# Side-chain replacements in a minibinder against a Solirubrobacter methyltransferase

The target was methylated-DNA--protein-cysteine methyltransferase from Solirubrobacter.

Target sequence: MHVALLPSPVGPLHVGVEDGHLTALYTAEHRLYAADEAPRDETFGAIRQQLDEYFAGTRRTFDLPLHERGTPFERAVWARLRVIPFGETVTYGEIARELGSAPRAVGRANGRNAISIIVPCHRVVGANGSLTGYAGGLPTKRQLLVHESLFAGRLSEPPGVAF

Starting minibinder: DDDDDDDDDDDDDEDEEEEEEEIEVLIATVRYFWNDPDTLRKILKQMLKVFSSNPAYRKIVKKMKRKNFEKMTLEEARKLFDELFAWLD

Structure prediction before any mutation:
């Protein structure tokens, strides 16, 4: 398994790759391996490029080989996350109804997603838009959602400007 | 009462908070790419597209359309972003 630390506008990203497949991406510091190792895997180049494009607002979907490890229910939740479009959100309740489950169970599965951003667990919100249930921290979830809203063209009106 | 709670928690606070977060996120993105002229030019193109779809940003769109992004140097891109951030603030 190869691990890299990739800089980003949301801070350092810890990226894990096994057999050419992305297995982990964390927005908070996570020590997978000793930081003094310098990975030379060309797979990290593709991941870096697509993440840079995402943060620059020029990429809305990812084309990367993923390996998600989880129960059949967890994988069903994560598969549902992957079809939430850039700049949109879905509630825990909506996913729960679709999968014949409960919002808390969906929330736990969402929080166990190991591949942040690319499997978009940040796009799942509570019924009133509540940001609870994000393992990467609420400030990061908010930043990702605002980023996507901005580049999707959903800007708030500036104060004092009426149209 | 309802008037006090509604006024304190209502649309005005939420709208201002979202705009401030939008500006902060844009600044963080641009500062992350601050030394990358190719990416800064791409962000400018995306922001022109985004602003052009919303009449509230007509003044910014006019400023951006005066620029040739393909020939823009790093220093010109940085200057335009500083002007945009000042206008949005």
């Amino acid at each position: 398994m190869h691990v890299a630390l990739l800089p980003s506008p949301v801070g350092p990203l810890h990226v894990g790759v096994e057999d050419g497949h992305l297995t982990a991406l964390y927005t908070a510091e996570h020590r997978l391996y000793a930081a003094d190792e310098a990975p030379r895997d060309e797979t990290f180049g593709a991941i870096r490029q697509q993440l840079d494009e995402y943060f620059a607002g020029t990429r809305r979907t990812f084309d990367l080989p993923l390996h998600e490890r989880g129960t059949p229910f967890e994988r069903a939740v994560w598969a549902r996350l992957r079809v939430i479009p850039f700049g949109e959100t879905v509630t825990y309740g909506e996913i729960a109804r679709e999968l014949g489950s409960a919002p808390r169970a969906v929330g736990r599965a969402n929080g166990r997603n190991a591949i942040s951003i690319i499997v978009p667990c940040h796009r799942v919100v509570g019924a009133n838009g509540s940001l609870t249930g994000y393992a990467g921290g609420l400030p990061t979830k908010r930043q990702l959602l605002v980023h996507e809203s901005l580049f999707a063209g959903r800007l708030s009106e500036p104060p004092g400007v009426a149209f | 009462d309802d008037d006090d709670d509604d006024d304190d928690d209502d649309d005005d606070d939420e709208d201002e908070e979202e705009e401030e977060e939008e500006i902060e996120v844009l600044i963080a993105t641009v500062r992350y790419f601050w030394n990358d002229p190719d990416t800064l030019r791409k962000i400018l193109k995306q922001m022109l597209k985004v602003f052009s779809s919303n009449p509230a940003y007509r003044k910014i769109v006019k400023k951006m359309k005066r620029k040739n992004f393909e020939k823009m140097t790093l220093e010109e891109a940085r200057k335009l972003f500083d002007e945009l951030f000042a206008w949005l603030d």

All structures and binding effects described here were predicted by computation, and none was measured in an experiment.

## Step 1: F33N+V50A

With F33N+V50A in the binder, the modelled interface deteriorated sharply. F33, in the first helix, had rested against target D52, F55 and A56, while V50, in the second, had met target F151, G153 and L155. The variant could not be placed reliably on the target. Shrinking two nonpolar side chains probably removed too much buried surface, although their shares could not be separated. The starting design remained the current lead.

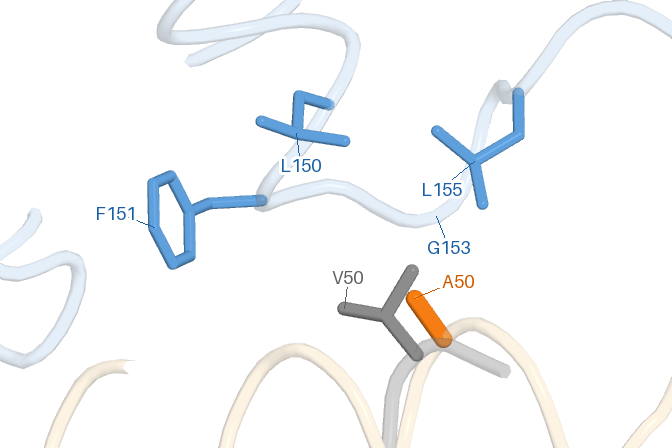
V50A, laid onto the earlier pose near target L150, F151, G153 and L155, with the old side chain gray, the new one orange and target residues blue. The close-ups each come from a single predicted structure, whose polar contacts are dashed; the discussion ignores those that don't recur across predictions.

## Step 2: E22A+K42E

E22A+K42E left predicted affinity about level and was not adopted. In the first helix, E22 had touched target L155 and S156 and hydrogen-bonded to the serine, including its backbone. Alanine kept only the L155 contact, and binder F51 and Y57 also lost interactions with this loop. Position 42 grazed target T58 with either charge. The contacts did not explain why these losses cost so little.

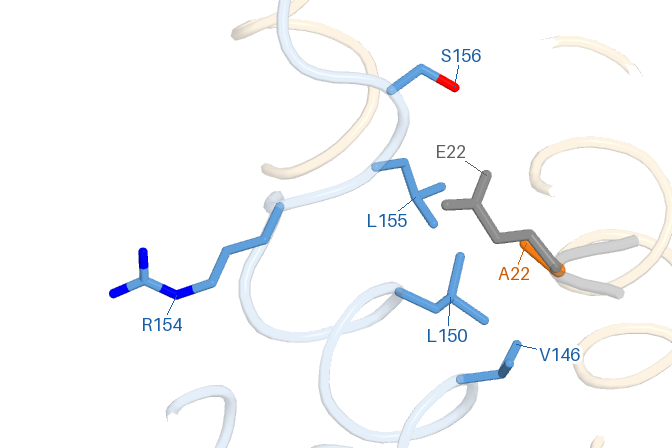
E22A beside target V146, L150 and R154 to S156.

## Step 3: E21M+I43L

Predicted affinity fell with E21M+I43L, so the current lead stood. Methionine preserved E21's contacts with target R142 and V146 but could not form its salt bridge to the arginine. In the second helix, L43 reached target F151 as well as A56. The binder shifted, drawing its E22 away from target L155 and S156 and toward L150. Either the missing charge pair or the reshaped side chain at 43 could have been responsible.

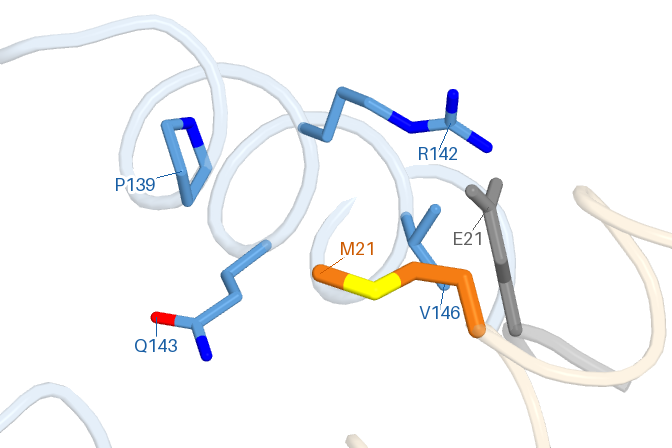
E21M beside target P139, R142, Q143 and V146.

## Step 4: E18D+Y57R

The calculation disfavored E18D+Y57R, and the pair was dropped. Y57, in a binder loop, had lain against target L155 and P158 and hydrogen-bonded to the S156 backbone. Arginine made no lasting contact, and the shorter D18 lost E18's faint touch on S156. As the pose moved, binder E22 also gave up part of its hold on that serine. A flexible, charged chain was plausibly a poor substitute for a ring beside leucine and proline.

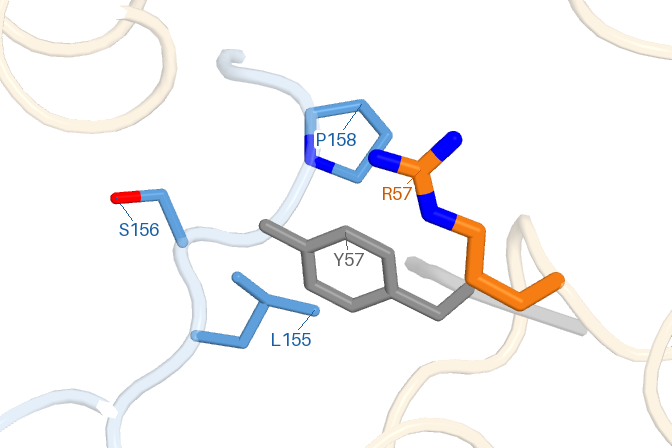
Y57R beside target L155, S156 and P158.

## Step 5: E22Q+Q46L

E22Q+Q46L raised predicted affinity and became the current lead. Q22 kept the contact with target L155 and the bond to the S156 backbone, added contacts with V146 and L150, and hydrogen-bonded to S149 and the R154 backbone. Unlike a charged carboxylate, an amide can donate hydrogen bonds and is fairly cheap to bury, which may have suited this site.

In the second helix, L46 met the same target residues as glutamine had (G57, T58 and F151), but offered the phenylalanine a nonpolar partner. Binder N54 also gained a bond to the target L155 backbone. Neither replacement could be credited alone.

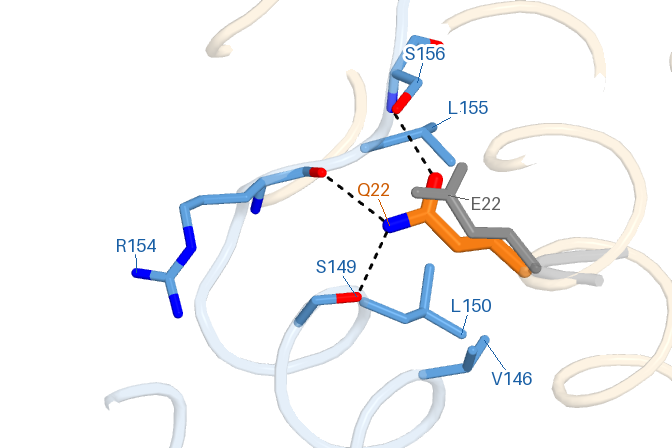
E22Q among target V146, S149, L150 and R154 to S156.

## Step 6: E19N+I43F

E19N+I43F ranked far below the current lead and was discarded. Asparagine lost E19's contact with target P158, while F43 touched target F151 in addition to A56. The binder moved, bringing its Y32 against target D52 and its K49 against L155, but Q22 lost its hydrogen bonds to target S149, R154 and S156. As in step 3, a replacement at 43 that reached F151 accompanied disruption around position 22, suggesting that the ring had pushed the binder out of register.

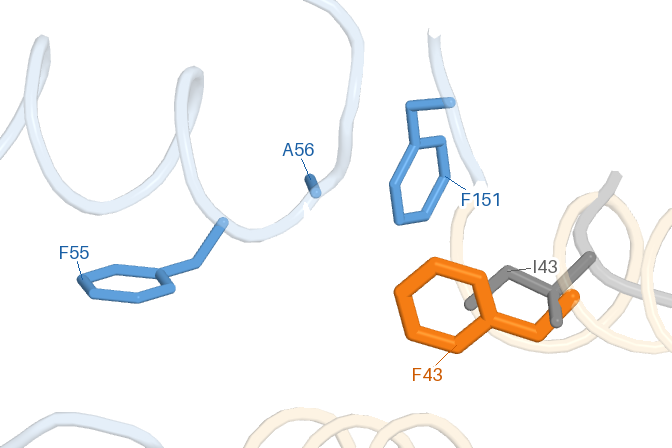
I43F near target F55, A56 and F151, with the old binder laid onto the new pose.

## Step 7: V25Q+A56V

V25Q+A56V was expected to hurt binding and was not kept. V25, in the first helix, had nestled against target V146 and H147, but glutamine retained only the histidine. In the binder's loop, A56 had touched target E157 and P158, and valine retained only the proline. Binder N54 lost its bond to the target L155 backbone too. A polar amide may have matched target V146 poorly, or the branched valine may have disturbed the loop.

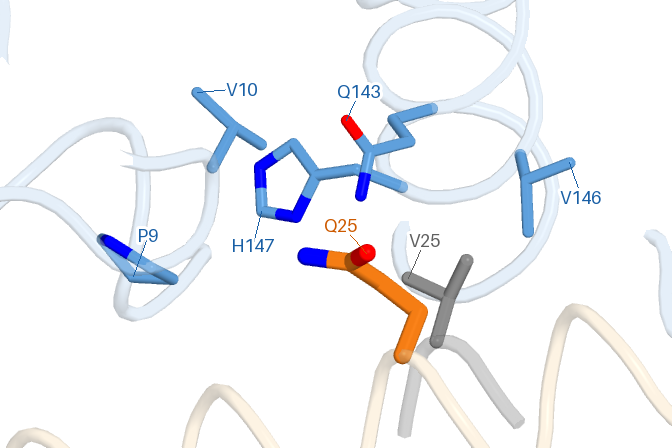
V25Q near target P9, V10, Q143, V146 and H147.

## Step 8: Y32T+L46Y

A large predicted loss followed Y32T+L46Y, leaving the current lead in place. Y32, in the first helix, had covered target P7, S8 and P9 while hydrogen-bonding to the P7 backbone and to D52. Threonine was probably too short to span those partners, and tyrosine may have been too bulky for L46's place beside target G57, T58 and F151. No dependable binding arrangement emerged to distinguish these explanations.

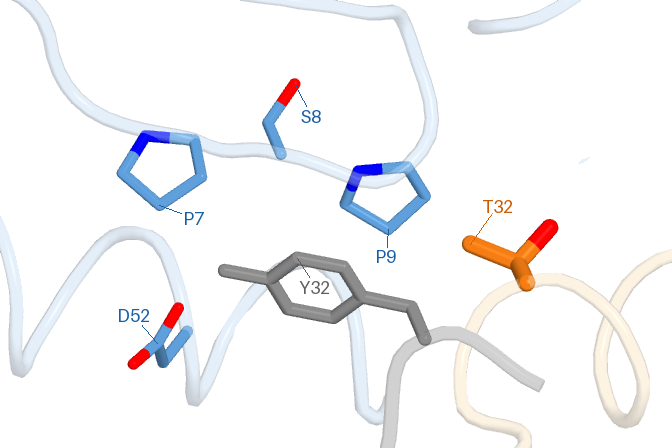
Y32T, laid onto the earlier pose beside target P7, S8, P9 and D52.

## Step 9: M47I+Y57F

The modelled interface deteriorated with M47I+Y57F, and both were set aside. In the second helix, isoleucine preserved M47's contacts with target L150 and F151. F57 still met target L155 but lost P158 and the bond to the S156 backbone, while binder Y32 lost its bond to target D52. Together with step 4, this suggested that both the ring and the hydroxyl of Y57 were useful in this pose, although neither step changed it alone.

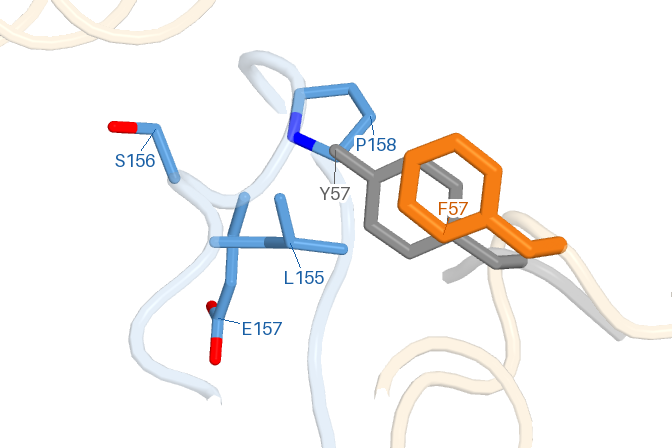
Y57F beside the target loop from L155 to P158.

## Step 10: K42L+F51L

K42L+F51L was strongly disfavored by the calculation and went no further. Both positions lay in the second helix, where K42 had touched target T58 and F51 had leaned on target L155. The variant's placement was too uncertain to assign new contacts. Position 42 had accepted glutamate in step 2, so suspicion fell on the loss of the aromatic ring at 51, though a nonpolar residue at 42 might also have been unsuitable.

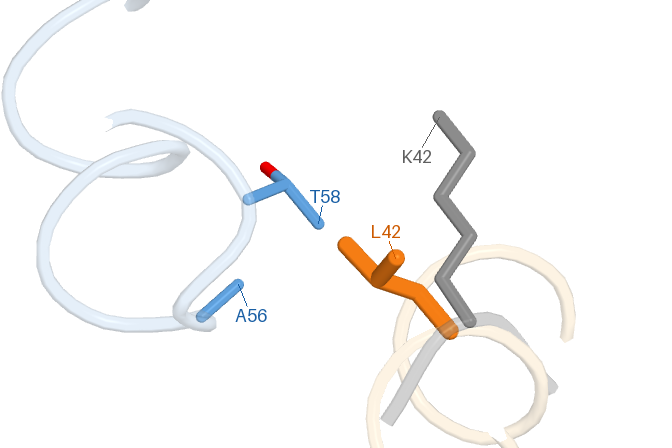
K42L, laid onto the earlier pose near target A56 and T58.

## Step 11: E18Y+I43V

Predicted affinity rose with E18Y+I43V, which became the current lead. E18, in the first helix, had only brushed target S149, R154 and S156. Tyrosine lay against target V146, E157, P158 and P159, plausibly because a flat ring pairs well with prolines. The smaller V43 left target A56 and only skimmed F151, perhaps giving the helices room to settle.

In the shifted pose, binder Q22 bonded to the target L155 backbone, V25 reached L150 and Y32 pressed against D52. In exchange, binder E21 and Q22 left target V146, and Q22 lost its bond to S149. The gain could not be divided between the two replacements.

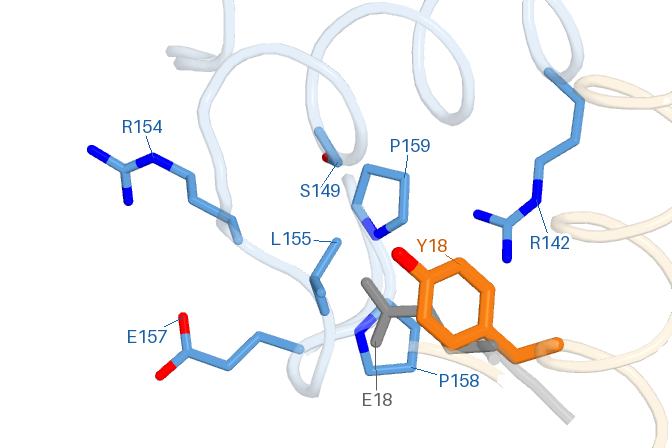
E18Y near target R142, S149, R154, L155 and E157 to P159.

## Step 12: Y18W+Y32R

Y18W+Y32R ranked much lower and was not carried forward. It removed the tyrosine beside target V146 and E157 to P159 along with the one spanning P7 to P9 and D52, and the prediction found no trustworthy pose. Arginine could in principle have paired with D52, but lacked an aromatic ring to cover the prolines. This echoed step 8, although the larger tryptophan at 18 may also have fitted badly.

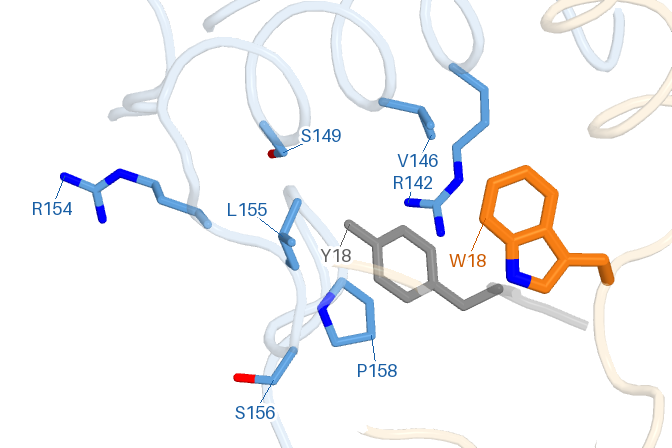
Y18W, laid onto the earlier pose near target R142, V146, S149, R154 to S156 and P158.

## Step 13: E19V+R66S

The ranking hardly moved with E19V+R66S, and the current lead was retained. Neither position 19 in the first helix nor position 66 in the third engaged the target consistently, before or after. Binder E21 regained contact with target V146, without evident benefit. E19 had touched the target in earlier poses, so its tolerance here may have depended on the new arrangement.

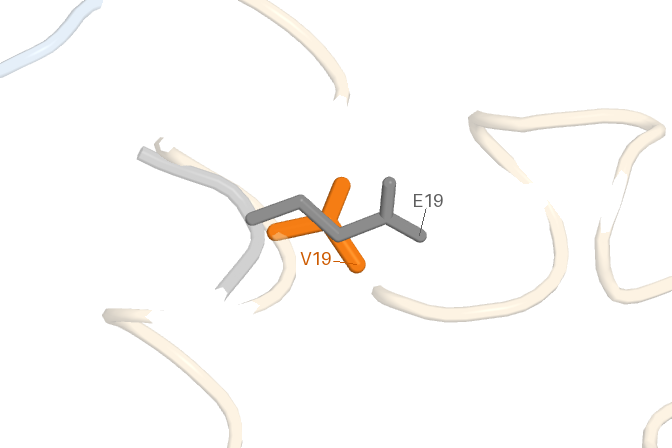
E19V, with no target residue close enough to be drawn.

## Step 14: L48E+E70A

L48E+E70A was essentially neutral in the calculation and was not taken up. Position 48 in the second helix and position 70 in a loop had no persistent target partner with either side chain, which probably explained why adding one charge and removing another mattered so little.

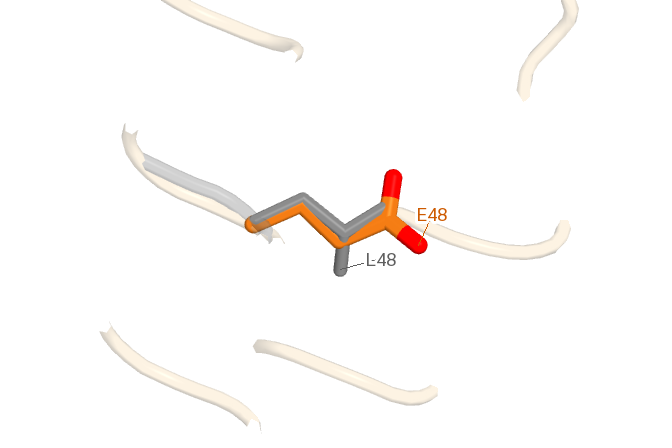
L48E, with no target residue near enough to show.

## Step 15: E21D+F33I

Predicted affinity fell steeply with E21D+F33I, and the current lead stayed. D21 kept the salt bridge to target R142 and also touched V146. I33, however, met only target A56, losing phenylalanine's contacts with D52 and F55. The pose shifted, and binder L46 parted from target L150. With the charge pair intact, the missing ring was the likelier cause, in keeping with step 1.

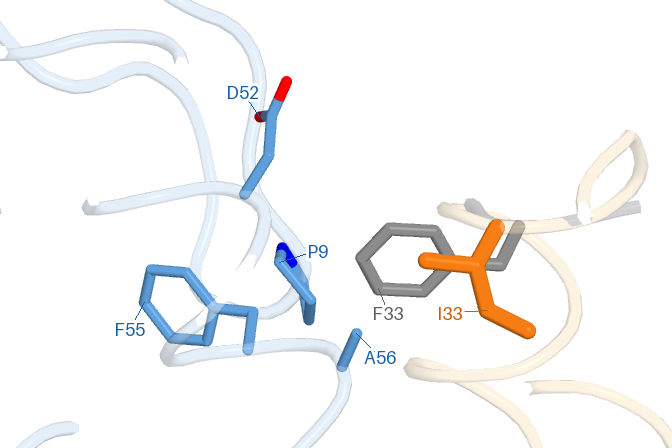
F33I beside target P9, D52, F55 and A56.

## Step 16: Y18H+V25Y

Y18H+V25Y ranked about even with the current lead and did not displace it. Histidine made none of Y18's contacts with target V146 and E157 to P159. Y25 kept target V146 and H147, traded L150 for P9 and added a hydrogen bond to H147. The binder moved, and its Q22 lost the bond to the target L155 backbone. Gains at 25 may have offset losses at 18, and unlike the glutamine of step 7, tyrosine stayed against V146.

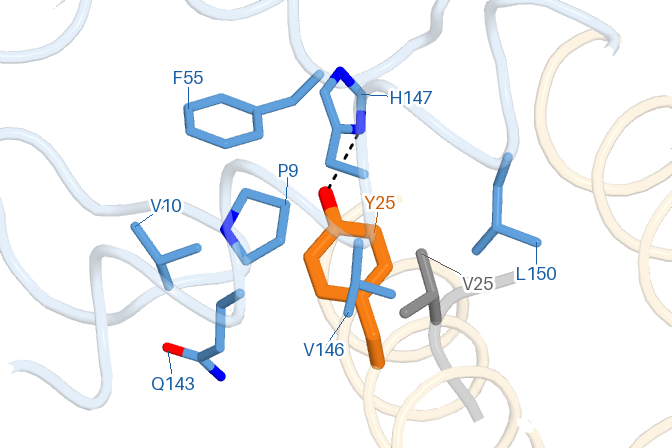
V25Y among target P9, V10, F55, Q143, V146, H147 and L150.

## The resulting design

The best design was that of step 11, carrying E18Y+E22Q+I43V+Q46L. It ranked far above the start, and its interface was predicted with confidence.

Final minibinder: DDDDDDDDDDDDDEDEEYEEEQIEVLIATVRYFWNDPDTLRKVLKLMLKVFSSNPAYRKIVKKMKRKNFEKMTLEEARKLFDELFAWLD

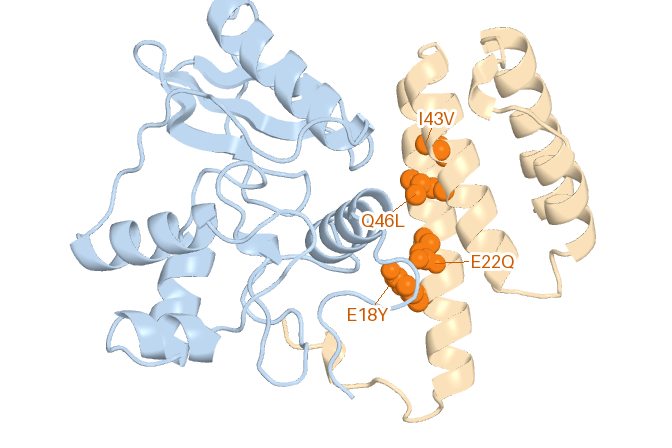
The whole final complex, with the target pale blue, the binder pale orange and side chains that differ from the start as orange spheres.

## What the predictions favored

The binder's first helix carried most of the interface. The predictions favored tyrosine at 32, spanning target P7 to P9 and D52, and phenylalanine at 33, against target D52, F55 and A56. Further preferences were tyrosine at 18 beside the target's P158 and P159, an acid at 21 facing R142, and a neutral amide at 22 bonding to the backbone around L155. Position 25 suited a side chain with nonpolar surface for target V146 and H147.

In the second helix, the calculation favored a small valine at 43 and leucine at 46 against target L150 and F151. Binder L26, A28, T39, K42 and K49 completed the interface, while positions 19, 48, 66 and 70 tolerated the replacements made in the final pose.

The changes to avoid were removing the ring at 32 or 33 and adding bulk at 43 or 46. Replacing binder V50, F51 or Y57 also accompanied predicted losses, though none had a steady target contact in the final model. Because replacements always came in pairs, each of these preferences remained an inference.